The target is Ubiquitin-related modifier 1.

Target sequence: MSITVDVEFSGGLELIMKDKVRQATVSLPATADGKPTTVRQVILYVRDNLVADKPQLFSTENTVRPGVLVMINDSDWEVEGENDYQVQDKDKVLFISTMHGG

Starting binder sequence: SNEEAFEEFKEEYRRLKQTLLQYVRSLIDNPYGEKHDEIKEAGEETLRELRDLVESYARSIEGEEPPEELIKGMQVVDRASKALAQQ

A model of the two together, with the target as the first chain:
Amino acid sequence: MSITVDVEFSGGLELIMKDKVRQATVSLPATADGKPTTVRQVILYVRDNLVADKPQLFSTENTVRPGVLVMINDSDWEVEGENDYQVQDKDKVLFISTMHGG
Amino acid sequence: SNEEAFEEFKEEYRRLKQTLLQYVRSLIDNPYGEKHDEIKEAGEETLRELRDLVESYARSIEGEEPPEELIKGMQVVDRASKALAQQ
Repeated sequence: MSITVDVEFSGGLELIMKDKVRQATVSLPATADGKPTTVRQVILYVRDNLVADKPQLFSTENTVRPGVLVMINDSDWEVEGENDYQVQDKDKVLFISTMHGG
Repeated sequence: SNEEAFEEFKEEYRRLKQTLLQYVRSLIDNPYGEKHDEIKEAGEETLRELRDLVESYARSIEGEEPPEELIKGMQVVDRASKALAQQ
């Protein structure tokens, strides 16, 4: 069983994405290794499949780069459990960062 | 006390950040919506409140090592300001 997640990029982050896309639909299995798929898996998918150049500007080994802001639907991911949020089908994840100075 | 001030800072920071990011998301989702100017103005007001909170707290602890939450707050103000300006 799979879920789809809409990912969006803003603040200049779209400039390092393949074709400079501002949004994409990601299909992931609902579980991985017997565990529910979380937003961490979405982040790693984006890093590995949607970033065209300089992936370190989007993510670290395990999560987004410290300056990237994340919203899950209408909530700051900090109130949803950050990397451990269990994604639901048709969730929207917005990533905001700038590519200037830092 | 310093502990009370820090807890008040964190509580207000989380509230203002959540509100601000909701406005930014709404503008990104509806760039041509009828309420665009109204939402952008509300976002700018919320950004001013967040910036004032962050700067006021930073001033209250001048000379001390800044907590991680203050450093994050400065980054959020900068990033959200640029995202809002693009709308």

Every structure and every effect on binding described here comes from computational prediction, not from measurement.

## Mutant 1: positions 21, 25 and 82

Leu21→Pro/Arg25→Val/Lys82→Glu is expected to hurt binding badly. In the starting binder, Leu21 lies against the target's Met71 and Asp76, Arg25 pairs with its Glu8 and covers Met71 and Leu94, and Lys82 rests on its Thr98. The mutant cannot be placed reliably. Proline probably disrupts helix 1, though the three effects cannot be separated.

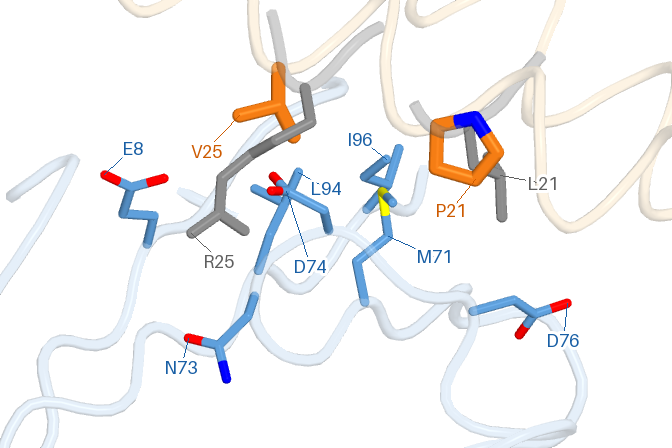
Arg25→Val/Leu21→Pro laid onto the parent's pose near target Glu8, Met71 and Asp76, with old side chains gray, new ones orange and target residues blue. Dashes in these pictures mark polar contacts in a single prediction; the discussion ignores those that don't recur across predictions.

## Mutant 2: positions 17 and 18

Lys17→Ala/Gln18→Glu is also expected to hurt greatly, and its docking is uncertain. Binder Lys17 normally forms salt bridges with target Asp76 and Glu78, while Gln18 hydrogen-bonds to the target backbone at Asp74 and Asp76. Removing a positive charge and adding a negative one likely suits this acidic patch poorly.

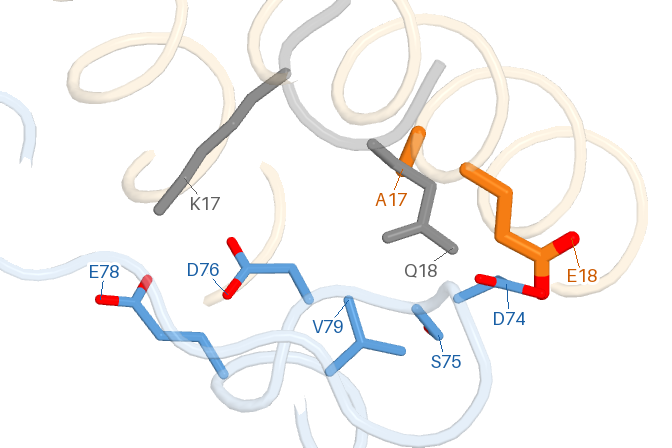
Gln18→Glu/Lys17→Ala beside target Asp74, Asp76 and Glu78.

## Mutant 3: positions 17 and 25

With Lys17→Arg/Arg25→Glu, the expected harm is again large. No dependable complex emerges, but position 17 keeps its charge, so suspicion falls on position 25, where glutamate could repel the former salt-bridge partner, target Glu8.

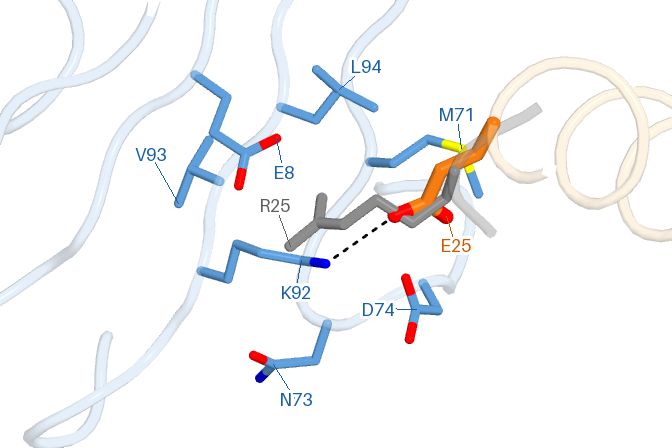
Arg25→Glu near target Glu8, Met71 and Leu94.

## Mutant 4: positions 25 and 28

Arg25→Glu/Ile28→Val is expected to hurt severely. The same charge reversal comes with a shorter side chain at binder position 28, where isoleucine meets target Leu94. Both contacts may suffer, although the new arrangement is too uncertain to tell.

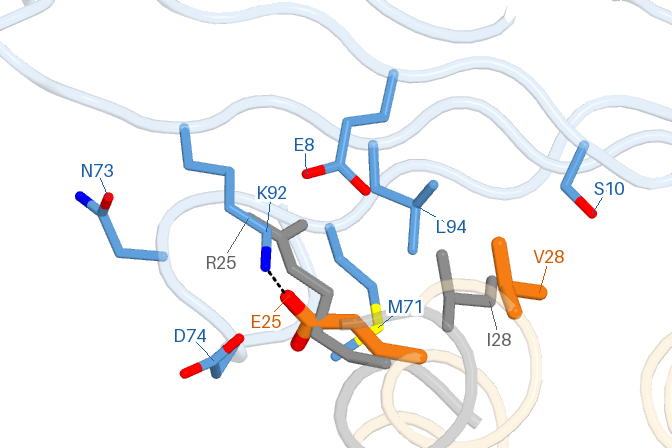
Arg25→Glu/Ile28→Val with target Glu8, Ser10 and Leu94.

## Mutant 5: position 28

Ile28→Leu alone is expected to hurt. Leucine is just as hydrophobic but branches farther from the backbone, so shape may matter against target Leu94. There is no reliable pose to confirm this.

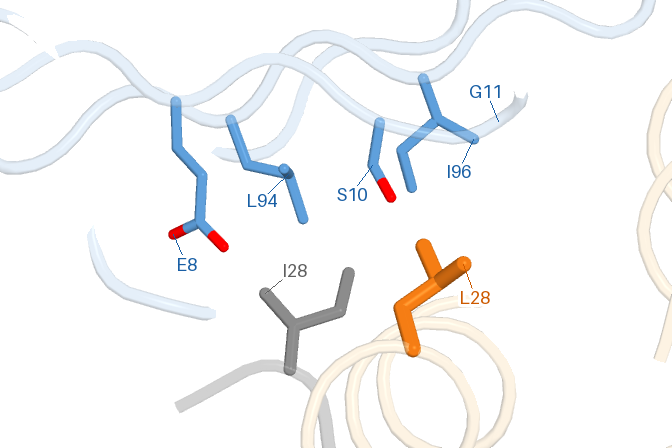
Ile28→Leu near target Ser10, Leu94 and Ile96.

## Mutant 6: positions 25, 28 and 86

Arg25→Glu/Ile28→Val/Gln86→Met is expected to hurt a great deal, with docking again unresolved. Methionine cannot reproduce the side-chain hydrogen bond from binder Gln86 to the backbone of target Gly11, but the other two mutations already fare very poorly without it.

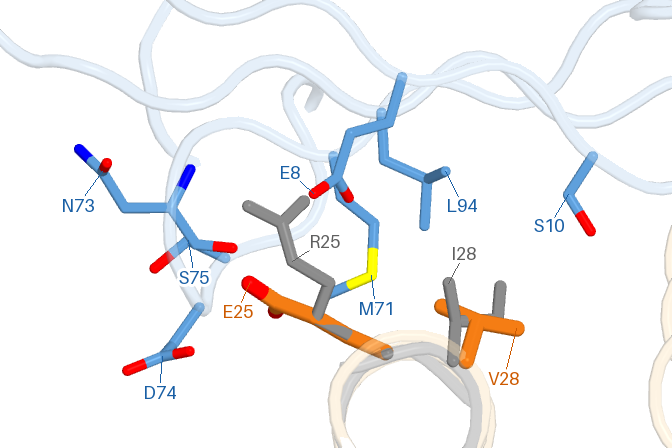
Arg25→Glu/Ile28→Val laid onto the parent's pose, near target Glu8, Met71 and Leu94.

## Mutant 7: positions 25 and 87

The pair Arg25→His/Gln87→Tyr is expected to hurt. Histidine, shorter and mostly neutral, probably cannot keep the salt bridge to target Glu8, while binder Gln87 only grazes target Ser10 to begin with. The new contacts are uncertain, and the starting design remains the parent sequence.

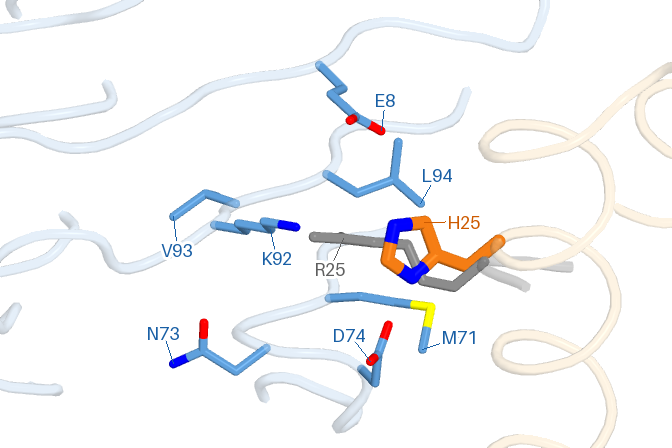
Arg25→His among target Glu8, Met71 and Leu94.

## Mutant 8: position 13

Tyr13→Arg is expected to help greatly. The tyrosine has no stable partner, whereas arginine forms a salt bridge with target Glu78, plausibly anchoring helix 1 to the acidic patch. Other binder contacts shift too: Ile28 moves from target Leu94 to Ile96, Arg79 exchanges target Leu69 for a hydrogen bond to the Pro66 backbone, and Gln86 loses its bond to target Gly11. This becomes the parent sequence.

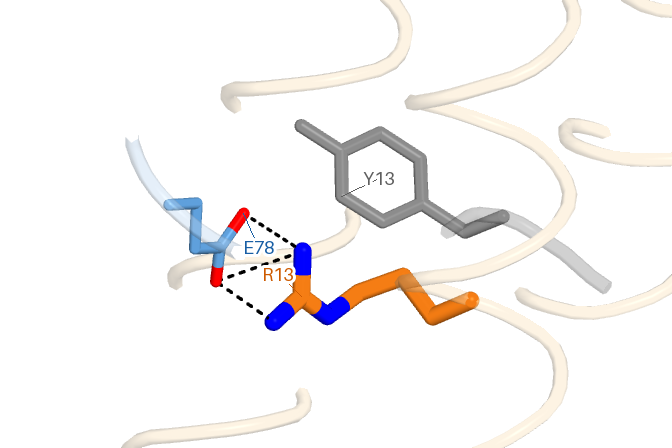
Tyr13→Arg and target Glu78.

## Mutant 9: position 86

Gln86→Ser is expected to hurt sharply. In this parent, the glutamine hydrogen-bonds to the backbone of target Ser97, and serine, apparently too short, holds no lasting contact. Binder Arg79 also loses target Pro66 and Thr98, suggesting that Gln86 helps seat helix 3.

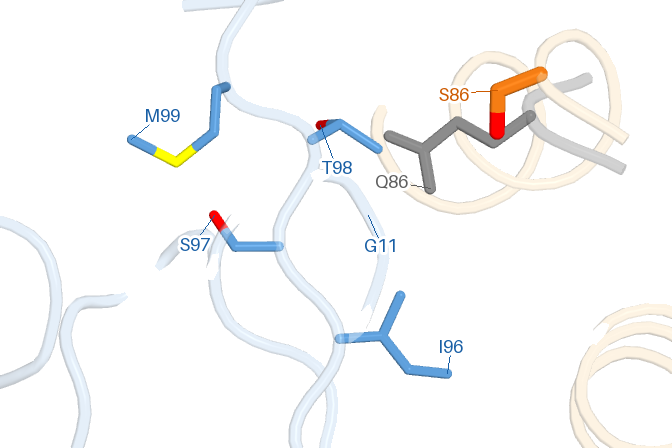
Gln86→Ser near target Gly11, Ser97 and Thr98.

## Mutant 10: positions 79 and 83

Together, Arg79→Thr/Ala83→Val are expected to help. Threonine trades arginine's contacts with target Pro66 and Thr98 for a hydrogen bond to the Gly67 backbone and packing against Leu69. Valine settles onto target Ile96, which alanine only brushes, and binder Gln86 returns from target Ser97 to Gly11. Compact branched side chains seem to fit this hydrophobic strand surface, though neither mutation can be credited alone. Both join the parent sequence.

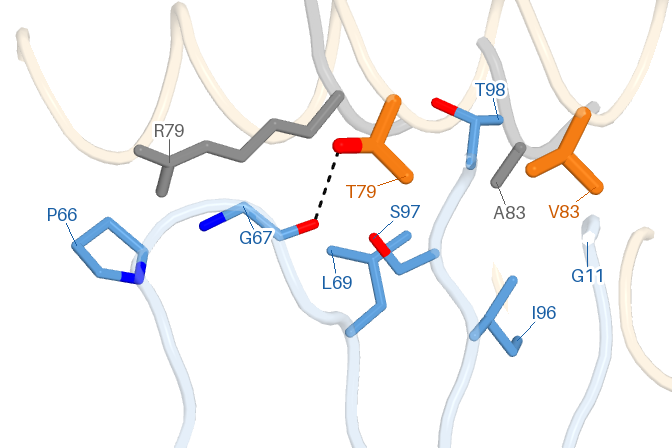
Arg79→Thr/Ala83→Val facing target Gly67, Leu69 and Ile96.

## Mutant 11: positions 21, 72 and 82

Leu21→Asn/Lys72→Tyr/Lys82→His is expected to hurt. Asparagine keeps target Met71 and hydrogen-bonds to Asp76, but gives up Leu69. Tyrosine forfeits the salt bridge from binder Lys72 to target Glu82, while histidine retains target Thr98 and adds His100. The lost hydrophobic packing and charge pair presumably outweigh the additions.

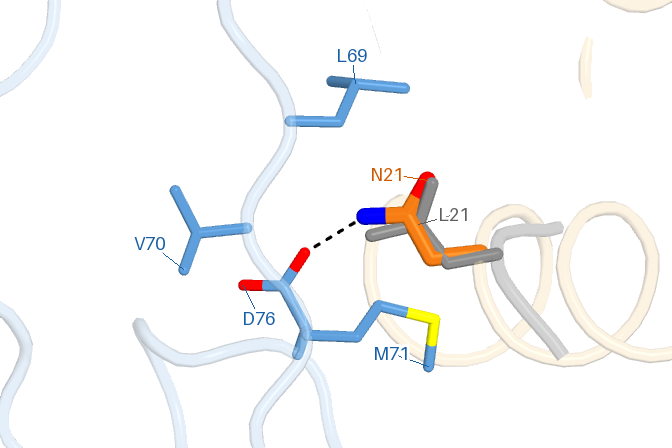
Leu21→Asn with target Leu69, Met71 and Asp76.

## Mutant 12: position 14

Arg14→Ala is expected to leave binding about unchanged. The arginine only skims target Glu78, so little seems lost when alanine makes no contact. The mutation is not carried forward.

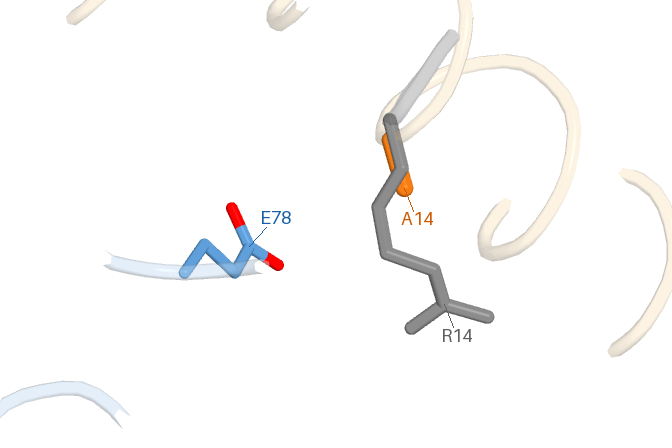
Arg14→Ala beside target Glu78.

## Mutant 13: position 25

On its own, Arg25→His is expected to hurt. Histidine preserves the packing against target Met71 and Leu94 and even adds Asp74, so the contacts do not explain the result. Arginine has no salt bridge in this parent, but its charge may still complement the nearby acids.

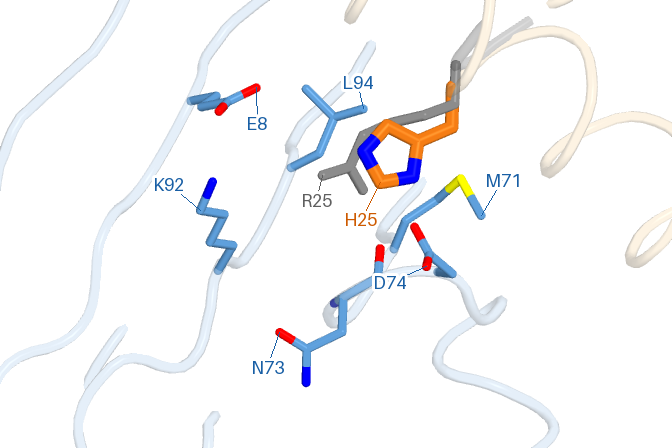
Arg25→His near target Met71, Asp74 and Leu94.

## Mutant 14: positions 25, 69 and 86

Arg25→Tyr/Glu69→Lys/Gln86→Tyr is expected to hurt heavily. Two changes look attractive: binder Tyr25 keeps its packing and hydrogen-bonds to target Asp74, and Lys69 turns a like-charge approach to target Glu78 into a salt bridge. However, position 25 loses its charge, and binder Tyr86 loses hold of target Gly11. Given mutants 9 and 13, either loss could contribute.

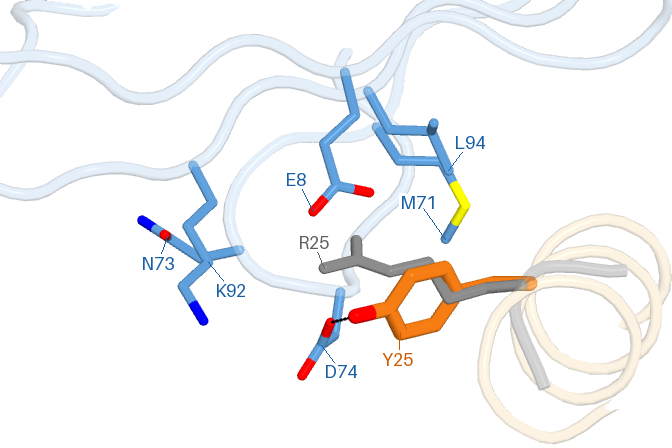
Arg25→Tyr with target Met71, Asp74 and Leu94.

## Mutant 15: positions 72 and 80

Combining Lys72→Gln/Ala80→Phe is expected to hurt. Phenylalanine leans on target Leu69, which alanine hardly reaches, but glutamine drops the salt bridge to target Glu82. That loss is shared with mutant 11 and may be the cause, although the ring's bulk cannot be ruled out.

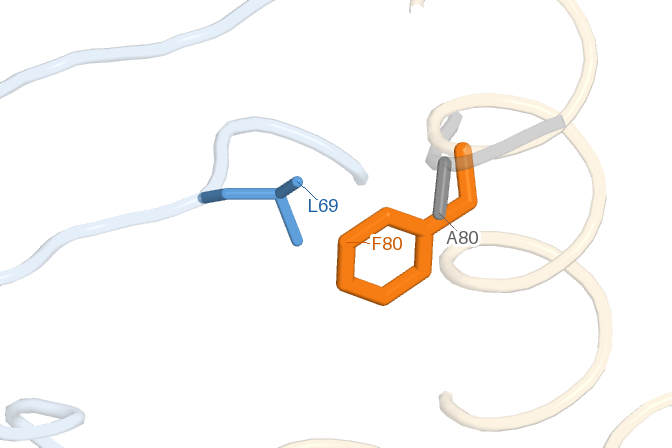
Ala80→Phe beside target Leu69.

## Mutant 16: positions 13 and 36

Arg13→Tyr/His36→Phe is expected to hurt. Restoring tyrosine reduces the salt bridge with target Glu78 to a glancing touch. Binder position 36, on helix 2, has no persistent target contact with either residue, making the reversion the likelier cause.

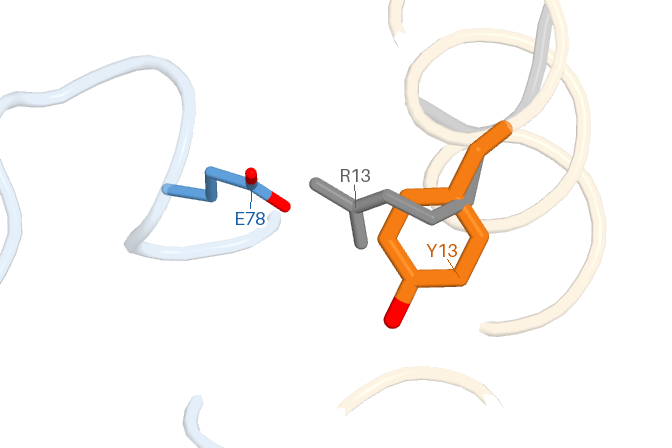
Arg13→Tyr and target Glu78.

## Mutant 17: positions 13, 28 and 80

The expected effect of Arg13→Tyr/Ile28→Leu/Ala80→Val is likewise to hurt. Binder Leu28 keeps isoleucine's contacts with target Ser10 and Ile96, and Val80, like alanine, scarcely meets target Leu69. The clearest loss is again the bridge to target Glu78, though binder Leu21 also slips off Leu69.

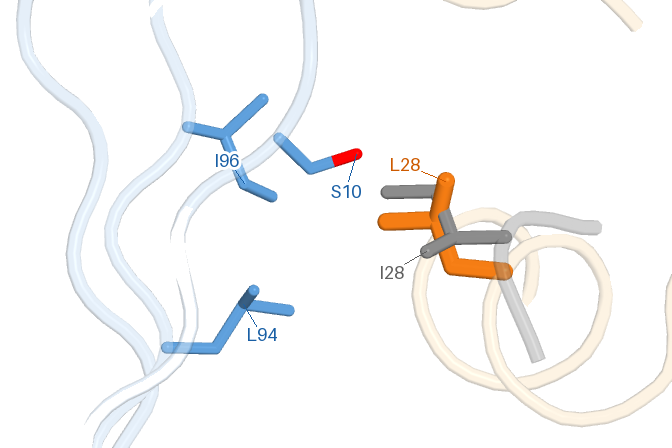
Ile28→Leu with target Ser10, Leu94 and Ile96.

## Mutant 18: positions 14, 18 and 24

Arg14→Leu/Gln18→His/Val24→Leu is expected to help. Binder Leu14 lies against target Glu78, which arginine only skims, and binder Lys72 gains a salt bridge to the same glutamate. His18 gives up glutamine's contacts with target Ser75 and Asp76, while position 24 stays marginal, brushing target Leu69 instead of Ile96. Closer engagement of Glu78 may account for the gain, but no mutation is isolated. All three are kept.

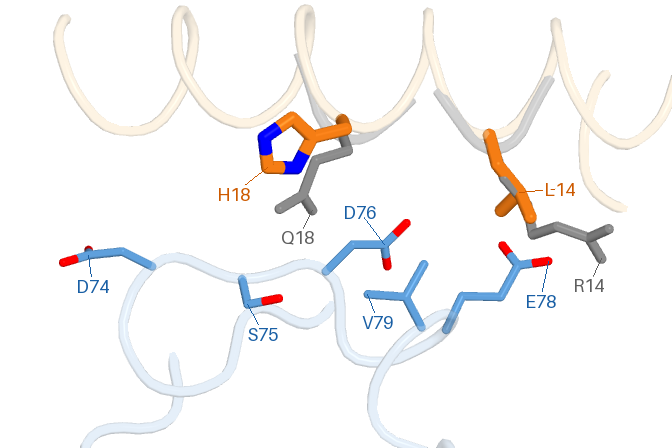
Gln18→His/Arg14→Leu near target Ser75, Asp76 and Glu78.

## What the target wants

Mutant 18 ranks best overall and is predicted to bind far better than the start. It carries Tyr13→Arg/Arg14→Leu/Gln18→His/Val24→Leu/Arg79→Thr/Ala83→Val.

Final binder sequence: SNEEAFEEFKEERLRLKHTLLQYLRSLIDNPYGEKHDEIKEAGEETLRELRDLVESYARSIEGEEPPEELIKGMQVVDTASKVLAQQ

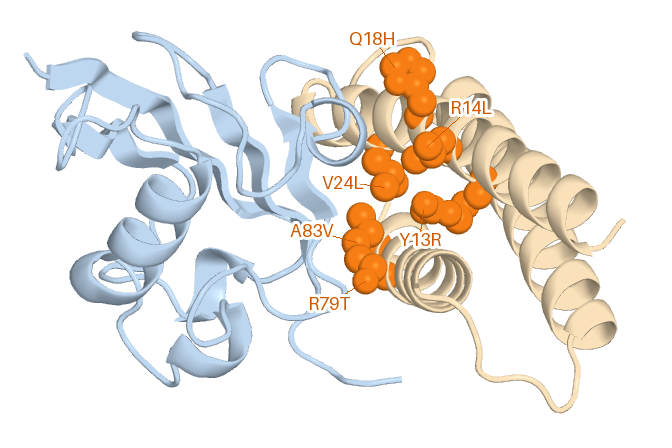
The final complex, with the target pale blue, the binder pale orange and side chains that differ from the start as orange spheres.

The predictions favor long, positively charged side chains facing the target's acids. The strongest case is binder Arg13 against target Glu78. Binder Lys17 pairs with target Asp76 and Glu78, and Lys72 with target Glu78 and Glu82, though both lysines are only tested in combinations. Binder Arg25 reaches target Glu8 and Asp74 in the final model while lying across Met71 and Leu94, and every mutant replacing it ranks lower.

Against the target's hydrophobic strands, they favor modest, well-fitted side chains: binder Leu21 on target Leu69 and Met71, Ile28 and Val83 on target Ile96, and Thr79 on target Leu69 with a hydrogen bond to the Gly67 backbone. Position 86 does best as glutamine, which can hydrogen-bond to the target backbone.

They argue against acids at binder positions 18 and 25, proline or asparagine at 21, and aromatics at 13, 72, 80 or 86, with the caution that most of these appear alongside other mutations. An added contact is not in itself a predicted gain when an existing charge pair or backbone hydrogen bond is lost with it.